Student: The target is the bacterial nucleoid-associated protein DD979_10360: MKGGLGNMMKQAQKMQQEMQKVQEDIARMEVTGESGGGLVKVVMNGQHELRRVEIDDSLMGDDKDMLEDLVAAAVNDAAHRVDKESKERMAGVTAGLNLPGGLKMPF

The starting antibody Fv, numbered sequentially along its heavy (H:) and light (L:) chains, is: VH: EVQLVQSGAEVKKPGESLKISCKGSGYTFLDYDIGWVRQMPGKGLEWMGIIVPYSSVIRYSPSFQGQVTISADKSITTAYLQWSSLKASDTAMYYCARISVRADDSDQYWGQGTLVTVSS VL: DIVMTQTPLSSPVTLGQPASISCRSSQSLQNSFGNIFLSWLQQRPGQPPRLLIYKASNRFSGVPDRFSGSGAGTDFTLKISRVEAEDVGVYYCMQFFPFLATFGGGTKVEIK

The predicted pose of the binder on its target:
């Protein structure tokens, strides 16, 4: 009981510690979203906070609706990439840690 | 690998409606835009418009505004070009193209084309 | 709209000889981030267009090194160092300002 159950608890605690570390890393990571072939760039962190918006000078003219569409597209591109990167990092943690009995731990 | 597969050739009469399709595969559909290009018989390439599938933003070339409708269905990774009432002057080859949204990814892929013939 | 002017309209070339195609834009295709929004496309007879060159000078994957692009600002050139039979077709320069692309009129390369 101590040996088998103790190994399961140790493995589960290690997985939980690694997941918490990955979640903290995800929160601090930064992703660049883009639109219009890079004419709008946004930097977003893993908490979906915009850190910076860069807009090419060529967009500072006469088509406000186009600029608005491109900003929205860049923000959405960044958000999509944050979600994708977060899933990949979490999948790496769960793939490296399998519990006895074929169970994979949650999330 | 990246593929854009368009619907088959169409023979239509003036006044009929038509919807042609462009199905993307081998990539994440929401990461790229889809543009539509007309090529009239013996002529060059003309930009018609573009759709951003993630946000459903649609922008038309001024020459095609109000002439066609561009749309997409994200669930089946397919973009569409449609006419409510075809004219003989709509006889052309129609291409879809995958356009990158990022400066660090300049990949561009084209569908095989859809020939639309409109004649009485 | 950005107008793309392409010359020549037709380029008959002897096999193994070079070909050169010019494209001029009505305004600079270089943005404030330093990117150049000029591409070259090839359309072989009966085929869809395909990308050859992006950002004025970068060859797309699988494009032979006999194709090269150069230029900046408003003046761009596509060169084929030694024309082969498979290079017959129409070549287009293309610019993409967001949501609105424009094409050159095309240059037909053919074997004489």
């Amino acid at each position: 009981m101590k040996g088998g159950l103790g190994n399961m608890m140790k493995q589960a605690q290690k997985m939980q510690q690694e997941m918490q570390k990955v979640q903290e890393d995800i929160a601090r990571m930064e992703v660049t979203g883009e639109s219009g072939g890079g004419l709008v760039k946004v930097v977003m962190n893993g908490q979906h906070e915009l850190r910076r918006v860069e807009i090419d000078d060529s967009l500072m003219g006469d088509d406000k609706d186009m600029l608005e569409d491109l900003v929205a597209a860049a923000v959405n591109d960044a958000a999509h990439r944050v979600d994708k990167e977060s899933k990949e990092r979490m999948a790496g943690v769960t793939a490296g840690l399998n519990l006895p009995g074929g169970l994979k731990m949650p999330f | 690998e990246v593929q854009l597969v368009q619907s088959g050739a169409e023979v239509k009469k003036p006044g009929e409606s038509l919807k042609i399709s462009c199905k993307g595969s081998g990539y994440t559909f929401l990461d790229y835009d889809i543009g539509w290009v007309r090529q009239m018989p013996g002529k060059g390439l003309e930009w018609m418009g573009i759709i951003v599938p993630y946000s459903s933003v649609i922008r038309y070339s001024p020459s095609f505004q109000g002439q066609v409708t561009i749309s997409a269905d994200k669930s089946i990774t397919t973009a569409y070009l449609q006419w409510s009432s075809l004219k003989a002057s709509d006889t052309a080859m129609y291409y879809c193209a995958r356009i990158s949204v990022r400066a660090d990814d300049s990949d561009q892929y084209w569908g095989q084309g859809t020939l639309v013939t409109v004649s009485s | 709209d950005i107008v793309m002017t392409q010359t020549p309209l037709s380029s008959p070339v002897t096999l193994g000889q070079p070909a050169s195609i010019s494209c001029r834009s009505s305004q600079s295709l270089q943005n404030s981030f330093g990117n150049i929004f000029l591409s070259w496309l090839q359309q072989r007879p009966g085929q869809p267009p395909r990308l050859l060159i992006y950002k004025a000078s970068n060859r797309f994957s699988g494009v032979p090194d006999r194709f090269s692009g150069s230029g900046a600002g408003t003046d761009f050139t596509l060169k084929i160092s030694r024309v082969e039979a498979e290079d017959v077709g129409v070549y287009y320069c293309m610019q993409f300002f967001p949501f609105l692309a424009t094409f050159g009129g095309g240059t037909k390369v053919e074997i004489k």

Tutor: All structures and outcomes here are computed predictions, untested by experiment.

Student: The first variant combines H:V101Y and H:R102E in CDR-H3. H:V101 forms backbone hydrogen bonds with target G37 and G38. H:R102 forms salt bridges with target E34 and D77, hydrogen-bonds to the T32 backbone and lies against R81. Is the pair beneficial, detrimental or neutral?

Tutor: Detrimental, by prediction. No reliable bound pose emerges, and this variant cannot separate the two mutations.

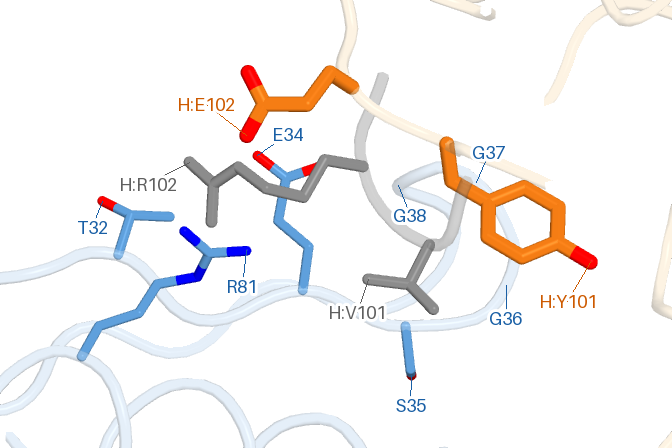
H:V101Y and H:R102E are overlaid on the parent pose near target E34, G37 and G38, with old side chains gray, new ones orange and target residues blue. Here and below, any dashes link polar atoms that lie close in one sampled model; a bond that most other predictions lack is treated as absent in the text.

Student: Is H:R102E alone, replacing the partner of target E34 and D77, neutral for binding?

Tutor: No, it is predicted to be detrimental, again without a dependable pose. Glutamate probably turns attraction to those two acids into repulsion.

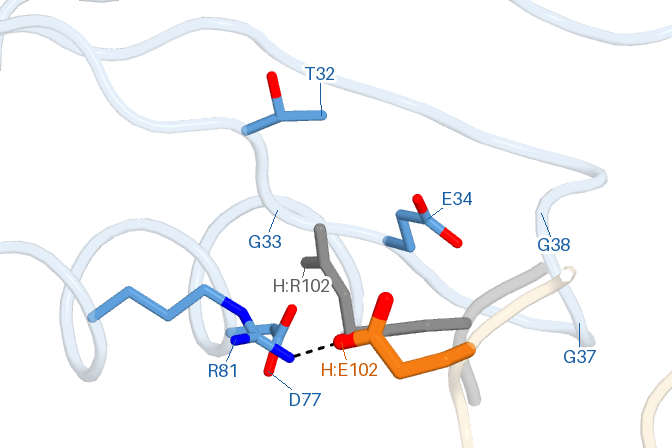
H:R102E is shown with target T32, E34, D77 and R81.

Student: H:D104 sits near the like charge of target E34, while L:F99 in CDR-L3 rests on target M66, D69 and L70. With H:D104Y and L:F99K, does the binder become less sticky?

Tutor: Yes, it is expected to be less sticky, and its placement is uncertain. Lysine may be a poor match for the nonpolar methionine and leucine, but either mutation could be responsible.

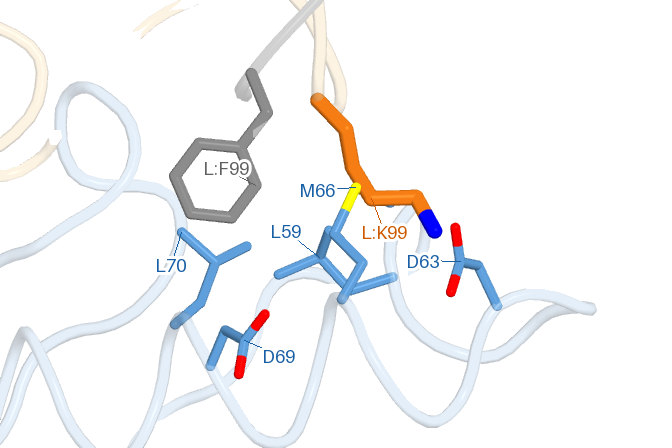
L:F99K is overlaid on the parent pose near target M66, D69 and L70.

Student: In CDR-L3, L:F97 contacts target L39, S58, L59 and M66. Is L:F97H likely to reinforce the interaction?

Tutor: No, the prediction leaves it about as it is. Histidine keeps the contact with target L39 and hydrogen-bonds to S58, which may offset the lost nonpolar packing.

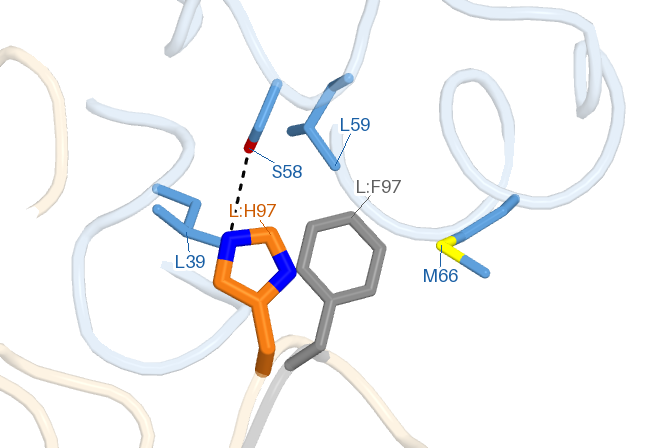
L:F97H is shown with target L39, S58, L59 and M66.

Student: H:T28 in CDR-H1 only grazes target H80 and K84. If I dropped H:T28D, would I miss a better binder?

Tutor: Yes, keep it; predicted binding is far better. Aspartate lies against both residues, with a hydrogen bond to target H80 and a salt bridge to K84. Nearby, H:D31 trades its hydrogen bond to target H80 for a salt bridge to R81. A short acid seems to suit this basic face of the helix. This variant becomes the parent sequence.

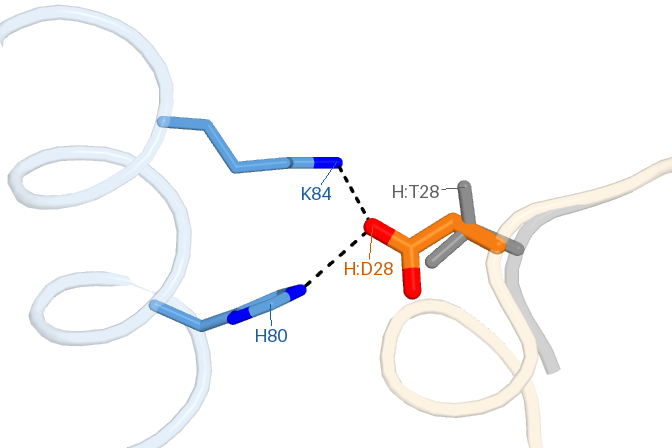
H:T28D is shown with target H80 and K84.

Student: H:S55 in CDR-H2 touches target N76. Does H:S55Q gain or lose affinity?

Tutor: Neither; modelled affinity is about unchanged. Glutamine hydrogen-bonds to target N76 and reaches A72 and A73, but H:D31 loses its salt bridge to target R81. These effects may cancel, and serine stays.

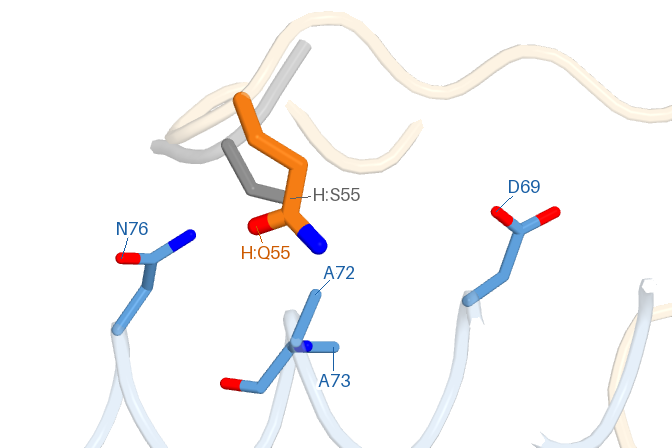
H:S55Q is shown with target A72, A73 and N76.

Student: H:R102Y replaces the arginine that bridges target E34 and D77. Which label fits: beneficial, detrimental or neutral?

Tutor: Strongly detrimental in the prediction, with no trustworthy pose. Tyrosine offers bulk and a hydroxyl, but presumably cannot stand in for a positive charge between two acids.

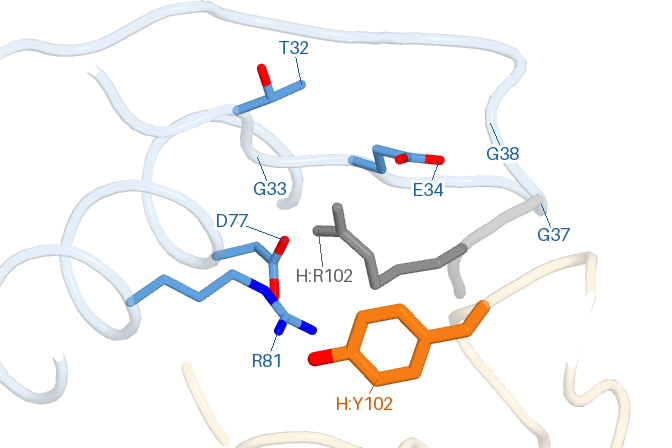
H:R102Y is overlaid on the parent pose near target E34, D77 and R81.

Student: With H:T28D now in the parent sequence, is H:R102E a neutral change at that same bridging position?

Tutor: No, computed binding is far worse, and the pose is unresolved. The added contacts in CDR-H1 apparently cannot make up for reversing this charge.

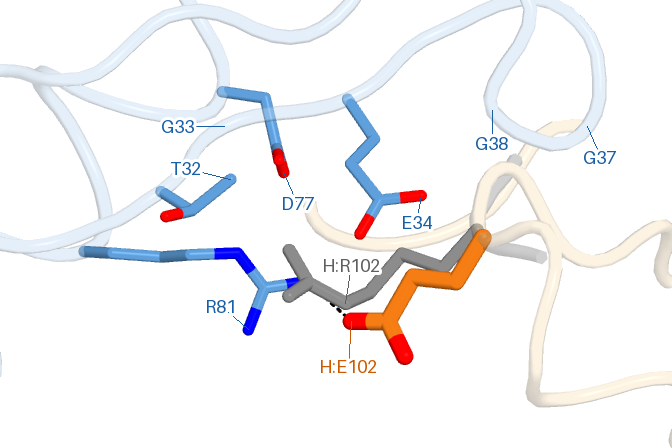
H:R102E is shown with target T32, E34, D77 and R81.

Student: The next variant pairs H:R102I, at the same site, with L:F37L in CDR-L1, where phenylalanine lies against target G37 and L39. Does the binder become less sticky?

Tutor: Yes, much less sticky by prediction, with no pose firm enough to interpret. Isoleucine cannot form salt bridges, which is a plausible cause, though the light-chain mutation may contribute.

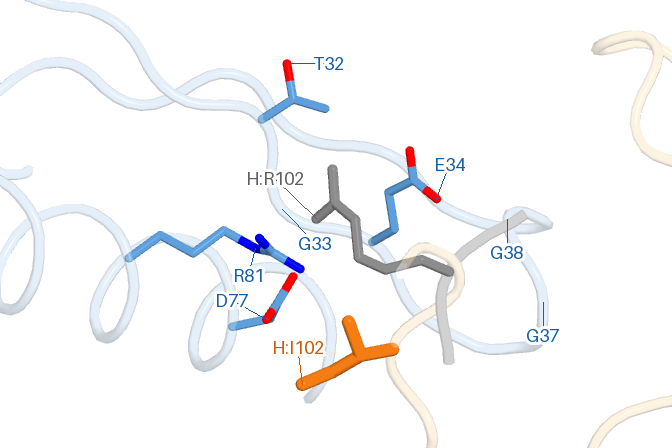
H:R102I is shown with target E34, D77 and R81.

Student: In the parent sequence, L:F33 in CDR-L1 just brushes target D56. Is L:F33D likely to reinforce the interaction?

Tutor: Yes, it is predicted to be reinforced. The L:S32 backbone gains a hydrogen bond to target D56, but the new aspartate sits near that same negative charge, and L:F97 loses contact with target L59. The contacts do not clearly explain the gain. L:F33D joins the parent sequence.

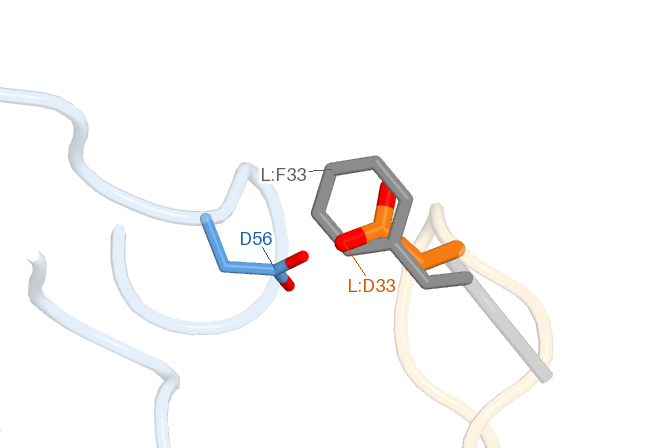
L:F33D is shown with target D56.

Student: H:S55 touches target N76, and H:V101 bonds through its backbone to target G37 and G38. Would skipping the variant with H:S55P and H:V101R mean missing a better binder?

Tutor: Yes, it is expected to bind better. Arginine keeps the backbone bonds and adds a salt bridge to target D77, while proline still touches N76. H:V52 now meets target A73, and H:Y54 loses its packing against target N76 and H80. The added charge pairing is a plausible reason, but neither mutation is assessed alone. Both enter the parent sequence.

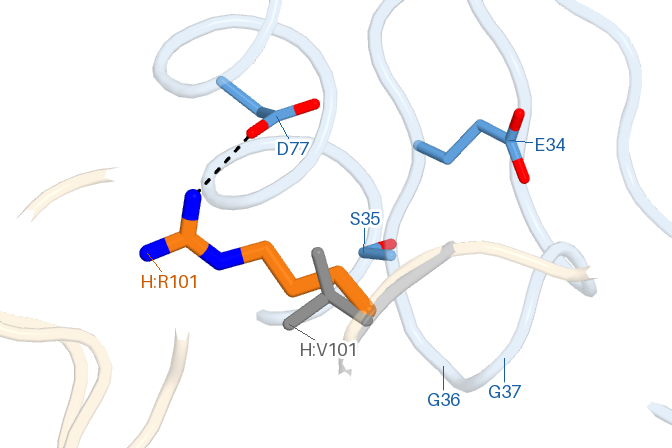
H:V101R is shown with target E34, G37 and D77.

Student: L:D33 sits close to the like charge of target D56. Tell me whether L:D33N gains or loses affinity.

Tutor: Neither; predicted affinity is much the same. Asparagine removes the charge and makes only glancing contact with target D56. That suggests the earlier gain here does not depend on a negative charge. Aspartate stays.

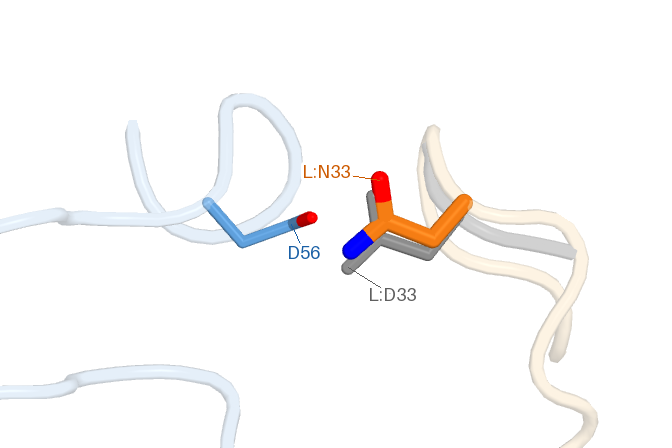
L:D33N is shown with target D56.

Student: H:I58 in CDR-H2 has no consistent target contact, whereas H:R102 engages target T32, E34, D77 and R81. Is H:I58N with H:R102W beneficial, detrimental or neutral?

Tutor: Detrimental, as modelled. Asparagine makes no steady contact either. Tryptophan rests against target E34 and R81 and hydrogen-bonds to D77, but both salt bridges and the T32 bond disappear. Those losses are the likelier cause, although H:I58N could act indirectly.

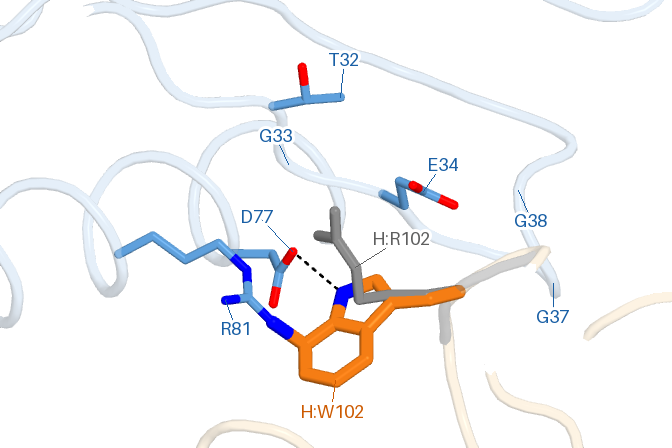
H:R102W is shown with target T32, E34, D77 and R81.

Student: H:L30 in CDR-H1 leans on target H80. Is H:L30Q neutral as far as binding goes?

Tutor: Yes, about neutral in the prediction. Glutamine keeps that contact and adds a hydrogen bond to the histidine, perhaps only replacing bonds it would make with water. Leucine stays.

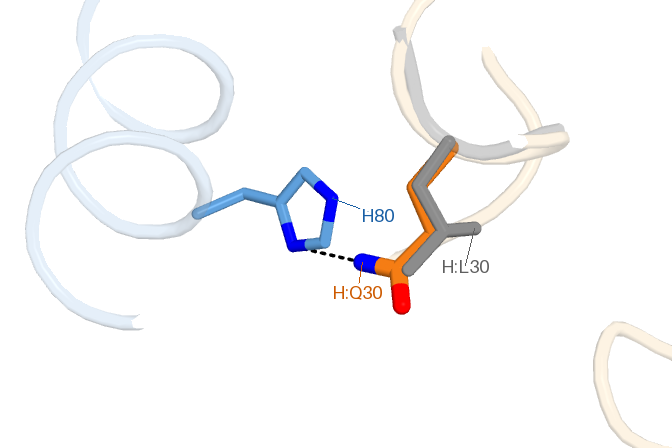
H:L30Q is shown with target H80.

Student: L:P98 in CDR-L3 nestles against target G36, L39 and L70. Does L:P98A make the binder less sticky?

Tutor: No, it is computed to be about equally sticky. Alanine touches target M66 instead, and H:V52 loses contact with target A73. The proline ring appears dispensable, but the parent sequence is unchanged.

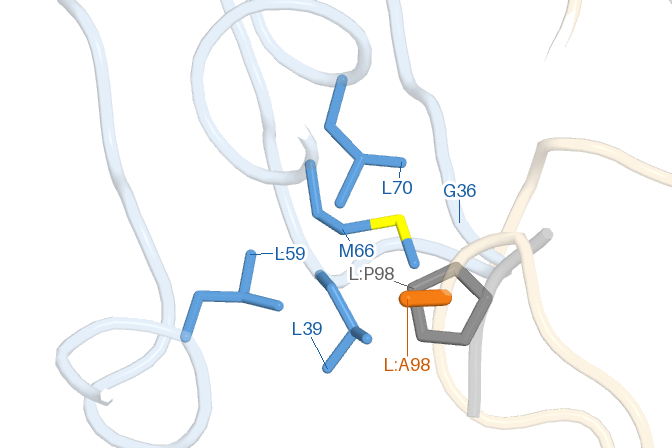
L:P98A is shown with target G36, L39, M66 and L70.

Student: H:R101 has its salt bridge to target D77 and backbone bonds to G37 and G38. Is H:R101E likely to reinforce the interaction?

Tutor: No, it is predicted to undermine it. Glutamate keeps the backbone bonds, touches target S35 and hydrogen-bonds to the G36 backbone, but the salt bridge is gone. The new contacts probably cannot compensate for swapping a base for an acid near target D77.

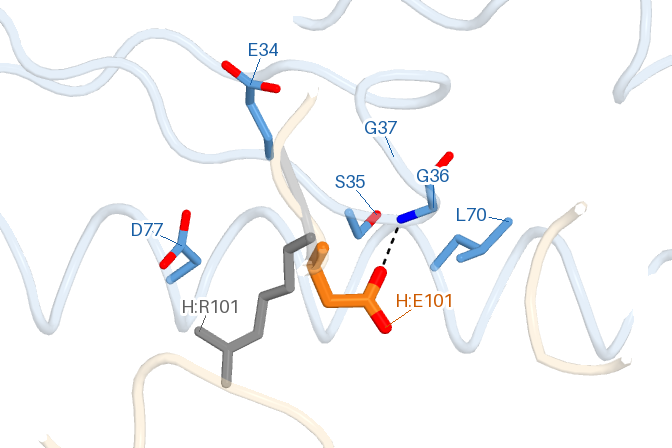
H:R101E is shown with target S35, G36, G37 and D77.

Student: H:R101S replaces that same arginine, alongside H:D107E at a CDR-H3 position with no steady target contact. Would dropping this variant mean missing a better binder?

Tutor: No, drop it; predicted binding declines. Serine keeps the backbone bonds and hydrogen-bonds to the backbone of target E34, while H:E107 finds no lasting partner. Losing the bridge to target D77 again seems likely to matter, though the two mutations are not separated.

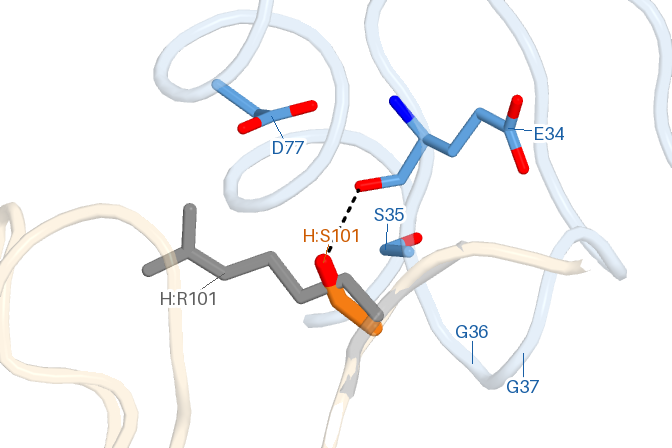
H:R101S is shown with target E34, G37 and D77.

Student: H:V52 in CDR-H2 touches target A73, and L:F37 covers target G37 and L39. Does the variant with H:V52R and L:F37V gain or lose affinity?

Tutor: It loses a great deal of predicted affinity. Arginine still touches target A73, but L:V37 makes no steady contact. L:N31 also loses its hold on target D56, and H:R101 its packing against target D77. Valine may be too small to replace the ring, or arginine too bulky beside the helix; the variant cannot tell us which.

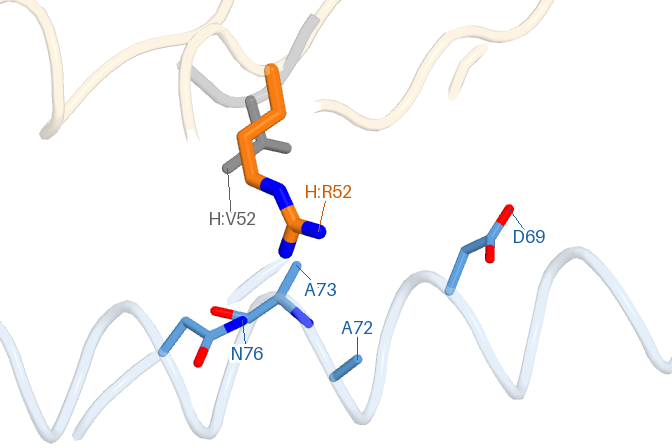
H:V52R is shown with target D69, A72, A73 and N76.

Student: Which sequence ranks best overall?

Tutor: The one carrying H:T28D, H:S55P, H:V101R and L:F33D. It has a confidently modelled interface and is predicted to bind far better than the start: VH: EVQLVQSGAEVKKPGESLKISCKGSGYDFLDYDIGWVRQMPGKGLEWMGIIVPYPSVIRYSPSFQGQVTISADKSITTAYLQWSSLKASDTAMYYCARISRRADDSDQYWGQGTLVTVSS VL: DIVMTQTPLSSPVTLGQPASISCRSSQSLQNSDGNIFLSWLQQRPGQPPRLLIYKASNRFSGVPDRFSGSGAGTDFTLKISRVEAEDVGVYYCMQFFPFLATFGGGTKVEIK

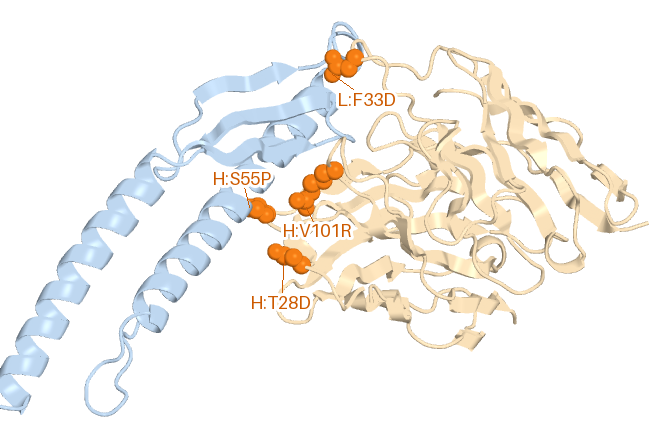
The whole final complex shows the target in pale blue and the binder in pale orange, with side chains that differ from the start as orange spheres.

Student: What does this target want from a binder?

Tutor: The predictions favor charges matched to each patch. In CDR-H3, they favor arginine at H:102, bridging target E34 and D77, and arginine at H:101, pairing with D77 while its backbone holds G37 and G38. In CDR-H1, they favor aspartate at H:28, which joins H:D31 in facing the target's H80, R81 and K84 patch. H:R59 also pairs with target D63 and D69, though no variant probes it.

The light chain supplies nonpolar contact, with L:F37 on target L39 and L:F99 on target M66 and L70. The predictions support keeping both rings, although that evidence comes from paired mutations. L:33 does well with a small polar residue, either aspartate or asparagine, and H:30, H:55, L:97 and L:98 tolerate the replacements examined. Above all, the predictions argue against giving up either CDR-H3 arginine, whether for an acid or an uncharged side chain, and against assuming that an extra hydrogen bond means tighter binding.